Reading the interface of a minibinder for a DUF4138 protein

The starting design is a 63-residue minibinder that lays two helices against a DUF4138 domain-containing protein from Salegentibacter. All structures and binding outcomes here are predicted by computer, not measured in a laboratory.

Target sequence, possibly one domain of the protein: MKTLCQIFIFTPFFLLGQEVYYSPFTETYPNIYRSEFEKINRRIVFEPNDVTIVTETQHGKDIEILNIRETRYMDDRLIILCQNRSKRKITIALPEEHEELLYIDYYYRSPTTNKKIQLRFHIEEMRLDPDEPIKTGNI

Starting binder: LSYPAESTRIENKAAGRIEAVLKNSKLSGEEKARQVQAIIEAADKEEHKVFFKAREERRRRRQ

Here is the predicted structure of the unmutated complex.
């Protein structure tokens, strides 16, 4: 139940402002070898019309901007249908209600095999202690 | 246990080890690359363990 439900019947939290999450590990599916937690530092930024994913690589920052086309709610998850700059479809999925977001799922089709690939961005838990640094705060 | 603090410690230790490898004039470029990669992989494995341990500890404390 959203706290503003009586005034705003159904408002995703990022439509009211920006949300920033930090992910130090990514898991890839399907995963043939079962050892595929990769240490990849990412920031995931949710805005009213865009999801931006900043990935730290050995060559600098890689920035992917996903334009939000549609938002759906299914099975207690928020499903965000996006399109990147190359016009490819990307789907973002996360739990609709959460005190602590554990992961964000990212779905695409491999351009070489046309198979569906899922990435799971494991999210560093948000701190509830106001005296501690927030890694998932605004950039 | 704080993953951000432990991640910083692990990465600082790895950075020092990498610097020592790069400064070792007795190593070829290929040997430097192999040793640097091994240091990064070991640090990543350690960070992986700390991340999920810290997650489990935080969940246990908040329940």
């Amino acid at each position: 139940m959203k706290t503003l439900c009586q005034i705003f019947i159904f408002t995703p939290f990022f439509l009211l402002g920006q949300e920033v999450y930090y992910s130090p590990f990514t898991e890839t599916y399907p995963n043939i070898y079962r050892s595929e937690f990769e240490k990849i530092n990412r920031r995931i930024v949710f805005e009213p019309n865009d999801v931006t994913i900043v990935t730290e690589t050995q060559h600098g920052k890689d920035i992917e901007i996903l334009n939000i086309r549609e938002t759906r709610y299914m099975d207690d998850r928020l499903i965000i249908l996006c399109q990147n700059r190359s016009k490819r479809k990307i789907t973002i999925a996360l739990p609709e209600e959460h005190e602590e977001l554990l992961y964000i799922d990212y779905y695409y089709r491999s351009p070489t095999t046309n198979k569906k690939i899922q990435l799971r961005f494991h999210i560093e838990e948000m701190r509830l202690d106001p005296d501690e640094p927030i890694k998932t705060g605004n950039i | 246990l704080s993953y951000p603090a432990e991640s910083t410690r692990i990465e600082n230790k790895a950075a020092g080890r990498i610097e020592a490898v790069l400064k070792n004039s007795k190593l070829s470029g290929e040997e430097k690359a192999r040793q640097v990669q091994a240091i990064i992989e070991a640090a990543d494995k350690e960070e992986h363990k700390v991340f999920f341990k810290a997650r489990e500890e935080r969940r246990r404390r908040r329940q």

The binder's second helix makes most of the contacts, facing the target's aromatic Phe25, Phe37 and His122 and the loop residues nearby. The first helix reaches target Pro24, Glu124 and Arg127, and both helices meet target Lys39. Each variant is made from the best design so far, called the reference, and compared with it.

Problem: Binder Glu47, on the second helix, lies against target Lys39 and forms a salt bridge with it. What happens on mutating Glu47 to Leu?

Solution: The variant ranks lower and is set aside. It has no reliable predicted placement on the target. Leucine can offer the lysine a nonpolar surface but no opposite charge, which is the likely loss.

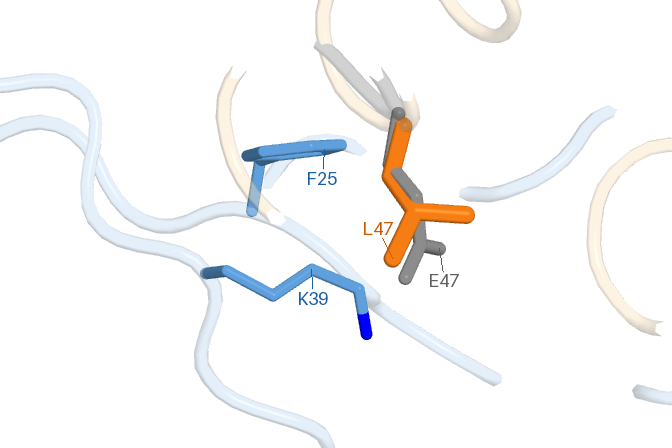
Glu47 to Leu, overlaid on the reference pose near target Phe25 and Lys39, with the old side chain gray, the new one orange and target residues blue. The close-ups each come from a single predicted structure, whose polar contacts are dashed; the text goes by what most predictions agree on, which may be fewer bonds.

Problem: Glutamine has nearly the shape of the glutamate that pairs with target Lys39. How does Glu47 to Gln fare?

Solution: It ranks lower, and Glu47 stays. The binding pose is again uncertain. Since an amide can still hydrogen bond, the negative charge itself appears to matter.

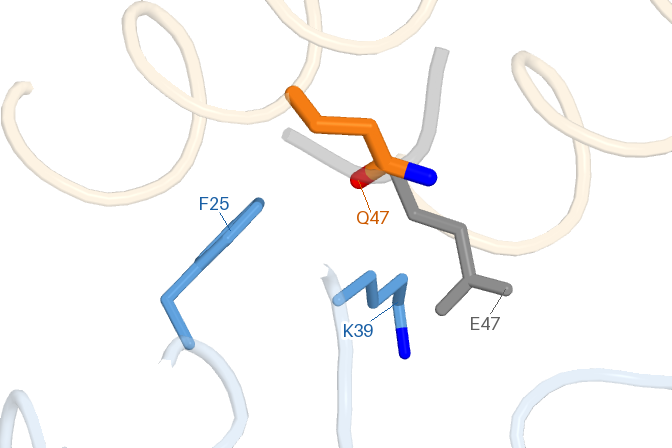
Glu47 to Gln, with target Phe25 and Lys39.

Problem: Binder Tyr3, on the first helix, touches target Pro24 and Glu124, while Asp44, on the second, touches target Lys39. What comes of Tyr3 to Phe together with Asp44 to Glu?

Solution: The pair ranks lower, without a dependable pose, and neither mutation is kept. One removes a hydroxyl and the other lengthens an acidic side chain, but their effects cannot be separated.

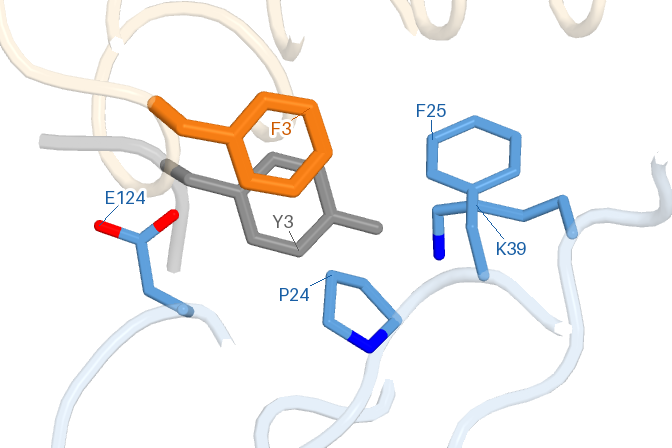
Tyr3 to Phe, with target Pro24, Phe25, Lys39 and Glu124.

Problem: Binder His48, on the second helix, rests against target Phe25 and Phe37. What does His48 to Gln do?

Solution: This variant ranks higher and becomes the reference. Gln48 touches the same rings, so the contacts do not explain the gain. Glutamine is more flexible and generally favors helices more than histidine, which may help.

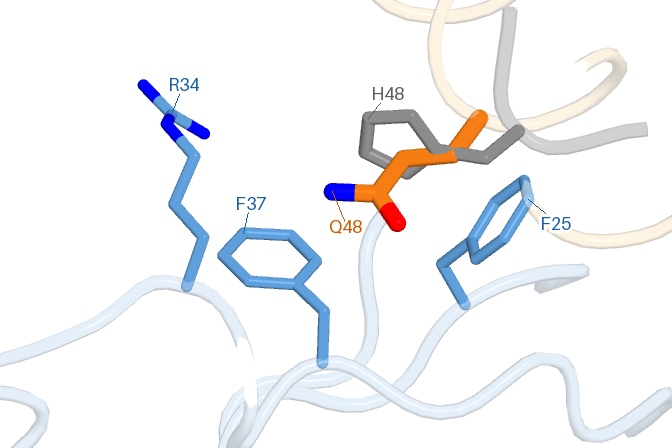
His48 to Gln, with target Phe25, Arg34 and Phe37.

Problem: From the first helix, binder Glu11 also forms a salt bridge with target Lys39. Where does Glu11 to Met rank?

Solution: Far lower, so the reference stands. The prediction finds no convincing pose. Methionine has the reach but no charge, and probably leaves this helix without its tie to the lysine.

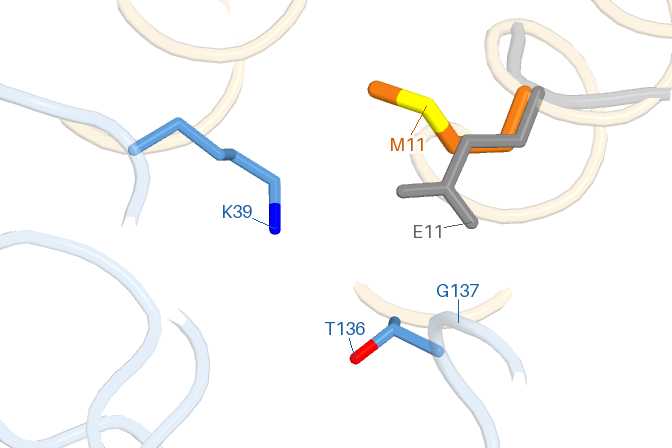
Glu11 to Met, overlaid on the reference pose near target Lys39, Thr136 and Gly137.

Problem: Binder Phe51, on the second helix, nestles among target Pro24, Phe25, His122, Ile123 and Glu124. What follows from Phe51 to His?

Solution: The variant ranks much lower and is dropped. Its position on the target is unresolved. Histidine's smaller, polar ring is likely a poor substitute for a broad hydrophobic one.

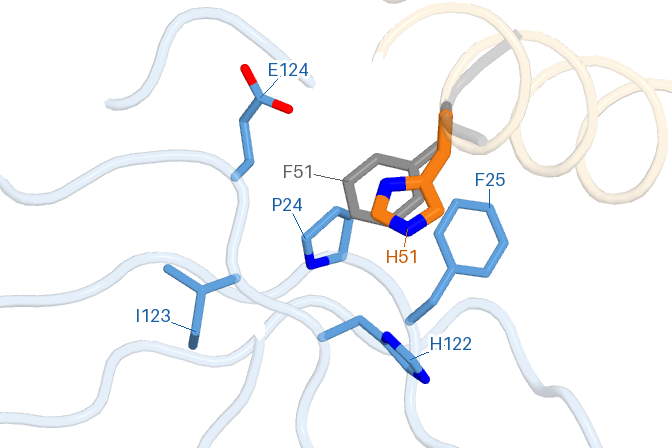
Phe51 to His, overlaid on the reference pose among target Pro24, Phe25, His122, Ile123 and Glu124.

Problem: Valine is nonpolar, like the phenylalanine that sits between target Pro24, Phe25 and the stretch from His122 to Glu124. What about Phe51 to Val?

Solution: This too ranks far lower, with no trustworthy pose, and Phe51 remains. Valine is probably too short to span the site. Both replacements together suggest that size and hydrophobicity are needed here.

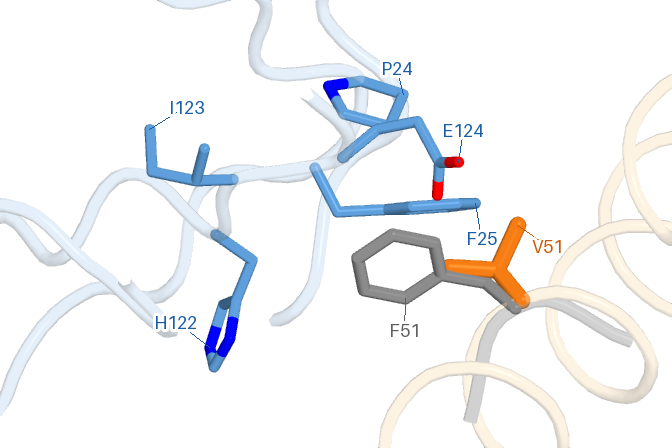
Phe51 to Val, overlaid on the reference pose among target Pro24, Phe25, His122, Ile123 and Glu124.

Problem: The neighboring binder residue, Phe52, leans on target Phe37 and His122. What is the effect of Phe52 to Gly?

Solution: Ranking far lower, the variant is discarded. No clear binding arrangement emerges. Glycine removes the ring and tends to loosen a helix, and either could contribute.

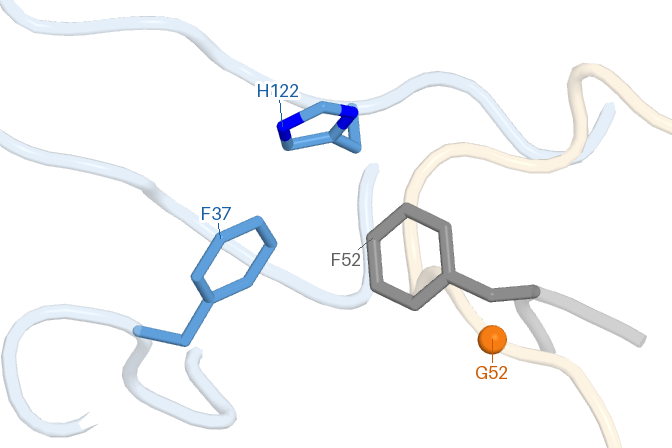
Phe52 to Gly, overlaid on the reference pose near target Phe37 and His122.

Problem: Binder Glu47 pairs with target Lys39 and lies near target Phe25. How does Glu47 to Phe compare with the reference?

Solution: It ranks far lower and is not kept. The pose is unreliable. A ring could in principle meet either target side chain, but apparently that cannot replace the salt bridge.

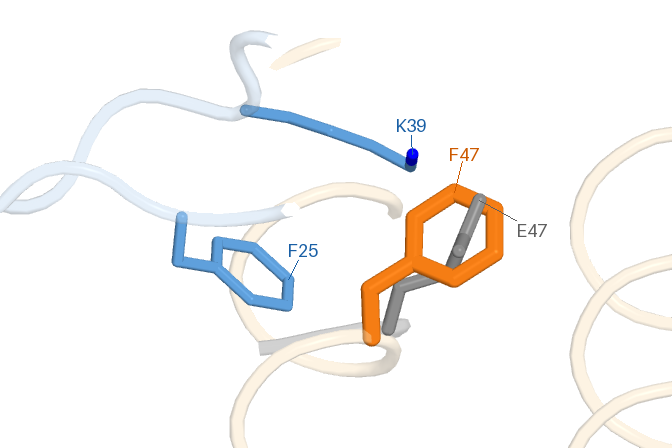
Glu47 to Phe, with target Phe25 and Lys39.

Problem: Binder Lys13, on the first helix, has no lasting target contact. In the reference, Arg55 on the second helix touches target Leu102 and hydrogen bonds to its backbone and to His122. What happens with Lys13 to Ala plus Arg55 to Gln?

Solution: The pair ranks higher, and both mutations carry forward. Ala13 makes no steady contact either, while Gln55 hydrogen bonds to the backbone of target Leu102 and Ile123. Binder Glu47 and Phe52 now touch target Phe25, and binder Arg58 bonds to the backbone of target Leu101, although binder Arg62 loses a salt bridge with target Glu100. An amide suits exposed backbone because it both donates and accepts hydrogen bonds, and alanine favors helices, but neither mutation can be credited alone.

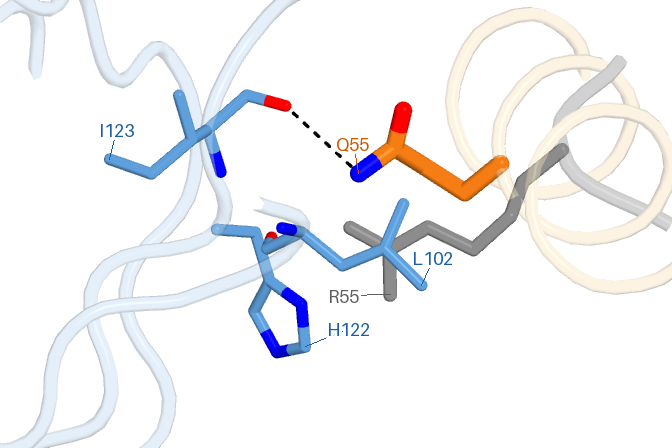
Arg55 to Gln, with target Leu102, His122 and Ile123.

Problem: Binder Ile18, on the first helix, only grazes target Ile139. What does Ile18 to Asp bring?

Solution: The variant ranks lower, so Ile18 is retained. Asp18 has no consistent target contact. The lost touch seems too light to explain much, and aspartate may also destabilize the binder's own helix.

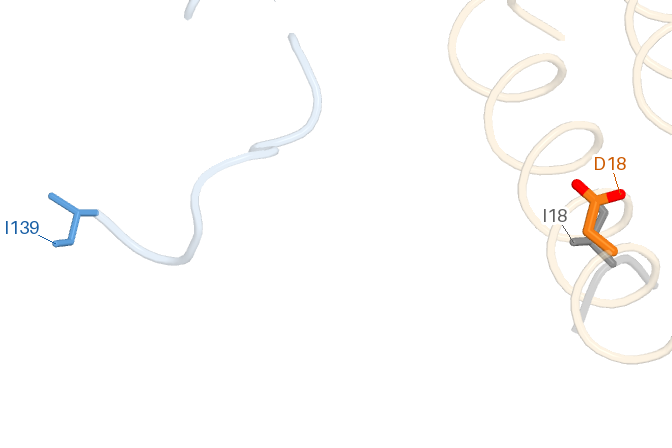
Ile18 to Asp, with target Ile139.

Problem: Binder Gln48 lies against target Phe25 and Phe37. How does Gln48 to Pro turn out?

Solution: It ranks far lower, leaving Gln48 in place. The binder cannot be placed with confidence. Proline lacks the backbone NH that a helix needs and probably distorts the stretch carrying Glu47, Phe51 and Phe52.

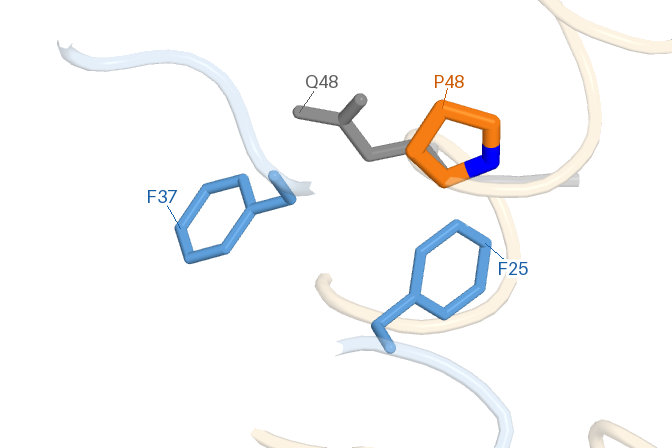
Gln48 to Pro, with target Phe25 and Phe37.

Problem: Binder Glu47 now touches target Phe25 as well as bridging to Lys39. What results from Glu47 to Arg?

Solution: The variant ranks much lower, lacks a credible pose and goes no further. Arginine would put a positive charge beside the lysine. Every replacement tried here removes the negative charge and ranks lower, which points to the salt bridge as the requirement.

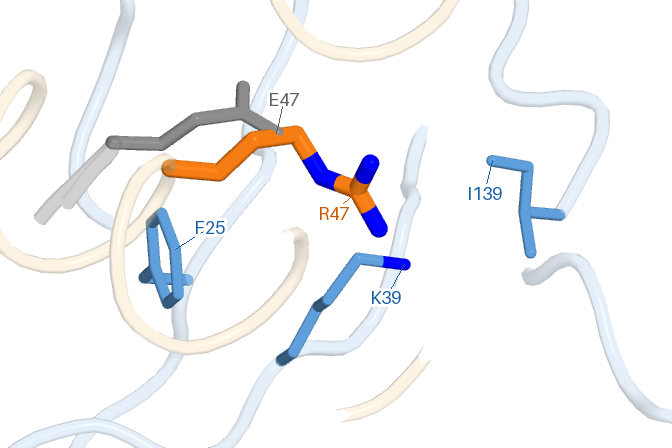
Glu47 to Arg, with target Phe25, Lys39 and Ile139.

Problem: Binder Asp44, about a helical turn from Glu47, touches target Lys39. Where does Asp44 to Trp rank?

Solution: Higher, and it becomes the reference. Trp44 contacts target Lys39 and Ile139. On the first helix, Glu11 gains a hydrogen bond to the backbone of target Asn138, and Asn12 also bonds to that residue. Asp44 made no salt bridge, so its charge was likely dispensable, while the broad indole can cover the lysine's hydrocarbon stem and may steady the target's tail.

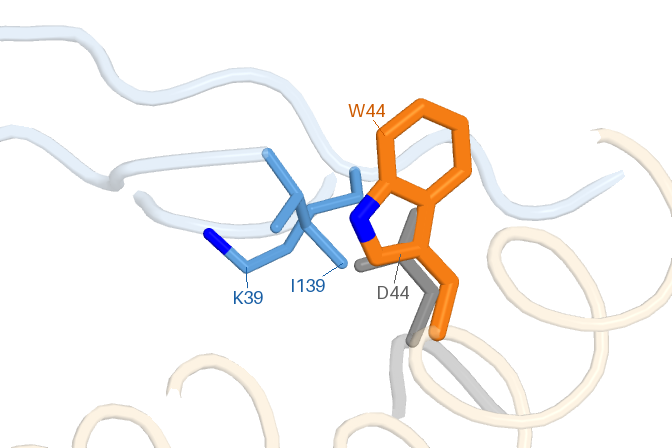
Asp44 to Trp, with target Lys39 and Ile139.

Problem: Binder Ser2, at the start of the first helix, makes no regular contact with the target. What is the outcome of Ser2 to Val?

Solution: The variant ranks higher and takes over as the reference. Val2 has no steady contact either, but binder Leu1 now touches target Glu125. The effect may be indirect, through a repositioning of the binder's tip.

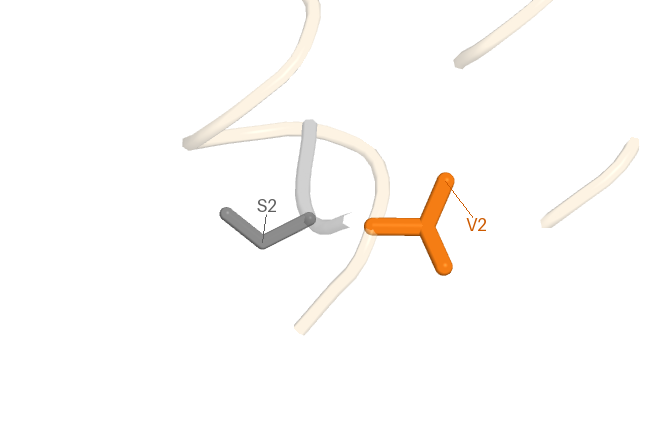
Ser2 to Val, with no target residue close enough to be drawn.

Problem: Binder Ala15, on the first helix, brushes target Ile139, and binder Phe52 contacts target Phe25, Phe37 and His122. What comes of Ala15 to Pro with Phe52 to Tyr?

Solution: Together they rank far lower, and both are dropped. Pro15 has no stable contact, Tyr52 keeps only target Phe37, and binder Phe51 loses target Ile123 and Glu124. Proline may bend the first helix, or the added hydroxyl may unsettle the aromatic cluster; this variant cannot distinguish the two.

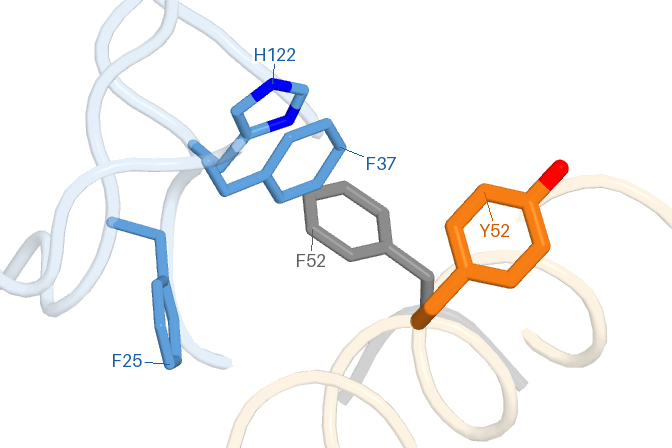
Phe52 to Tyr, with target Phe25, Phe37 and His122.

Problem: Binder Glu11 now bridges to target Lys39, hydrogen bonds to the backbone of Asn138 and touches Ile139. How does Glu11 to Arg fare?

Solution: It ranks far lower, and the reference is unchanged. No dependable pose is found. Like methionine, arginine gives up the carboxylate, the likely common cause, and it may also repel Lys39.

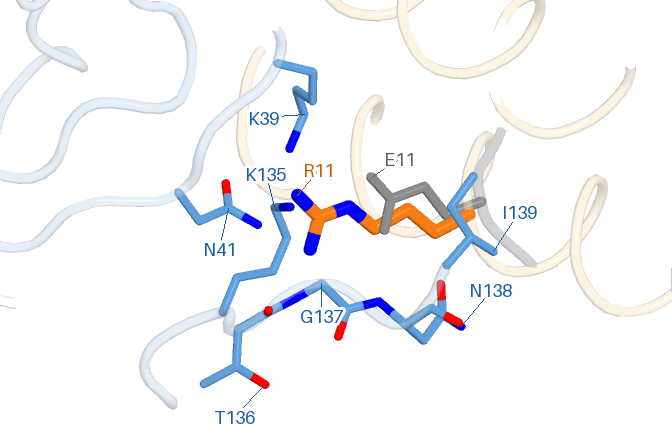
Glu11 to Arg, overlaid on the reference pose near target Lys39, Asn41 and the stretch from Lys135 to Ile139.

The best design overall carries Ser2 to Val, Lys13 to Ala, Asp44 to Trp, His48 to Gln and Arg55 to Gln. It ranks far higher than the start, and its interface is predicted with confidence.

Final binder: LVYPAESTRIENAAAGRIEAVLKNSKLSGEEKARQVQAIIEAAWKEEQKVFFKAQEERRRRRQ

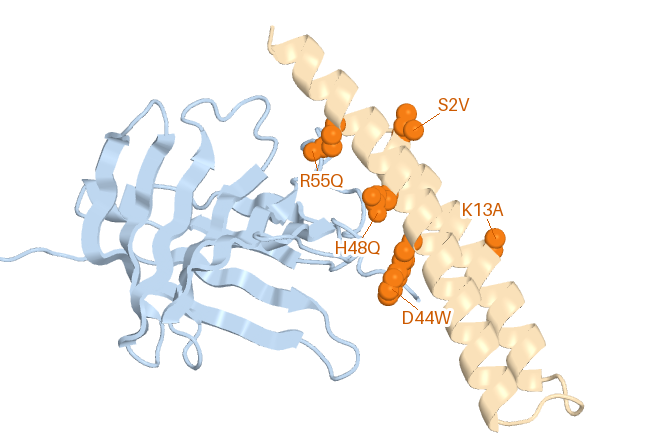
The final complex, with the target pale blue, the binder pale orange and side chains that differ from the start as orange spheres.

For this target, the predictions favor glutamates at binder positions 11 and 47 to pair with target Lys39, and tryptophan at 44 to lie along that lysine. They favor phenylalanines at 51 and 52 against the surface around target Phe25, Phe37 and His122, with glutamine beside them at 48. Glutamine at 55 suits the backbone of target Leu102 and Ile123, though it was tested only alongside Ala13. Farther along, binder Arg58 and Arg61 form modelled salt bridges with target Glu100 and Glu125, respectively, but neither was varied.

The predictions argue against neutral or positive side chains at binder positions 11 and 47, smaller or more polar ones at 51, glycine at 52, aspartate at 18, and proline within the contacting helices.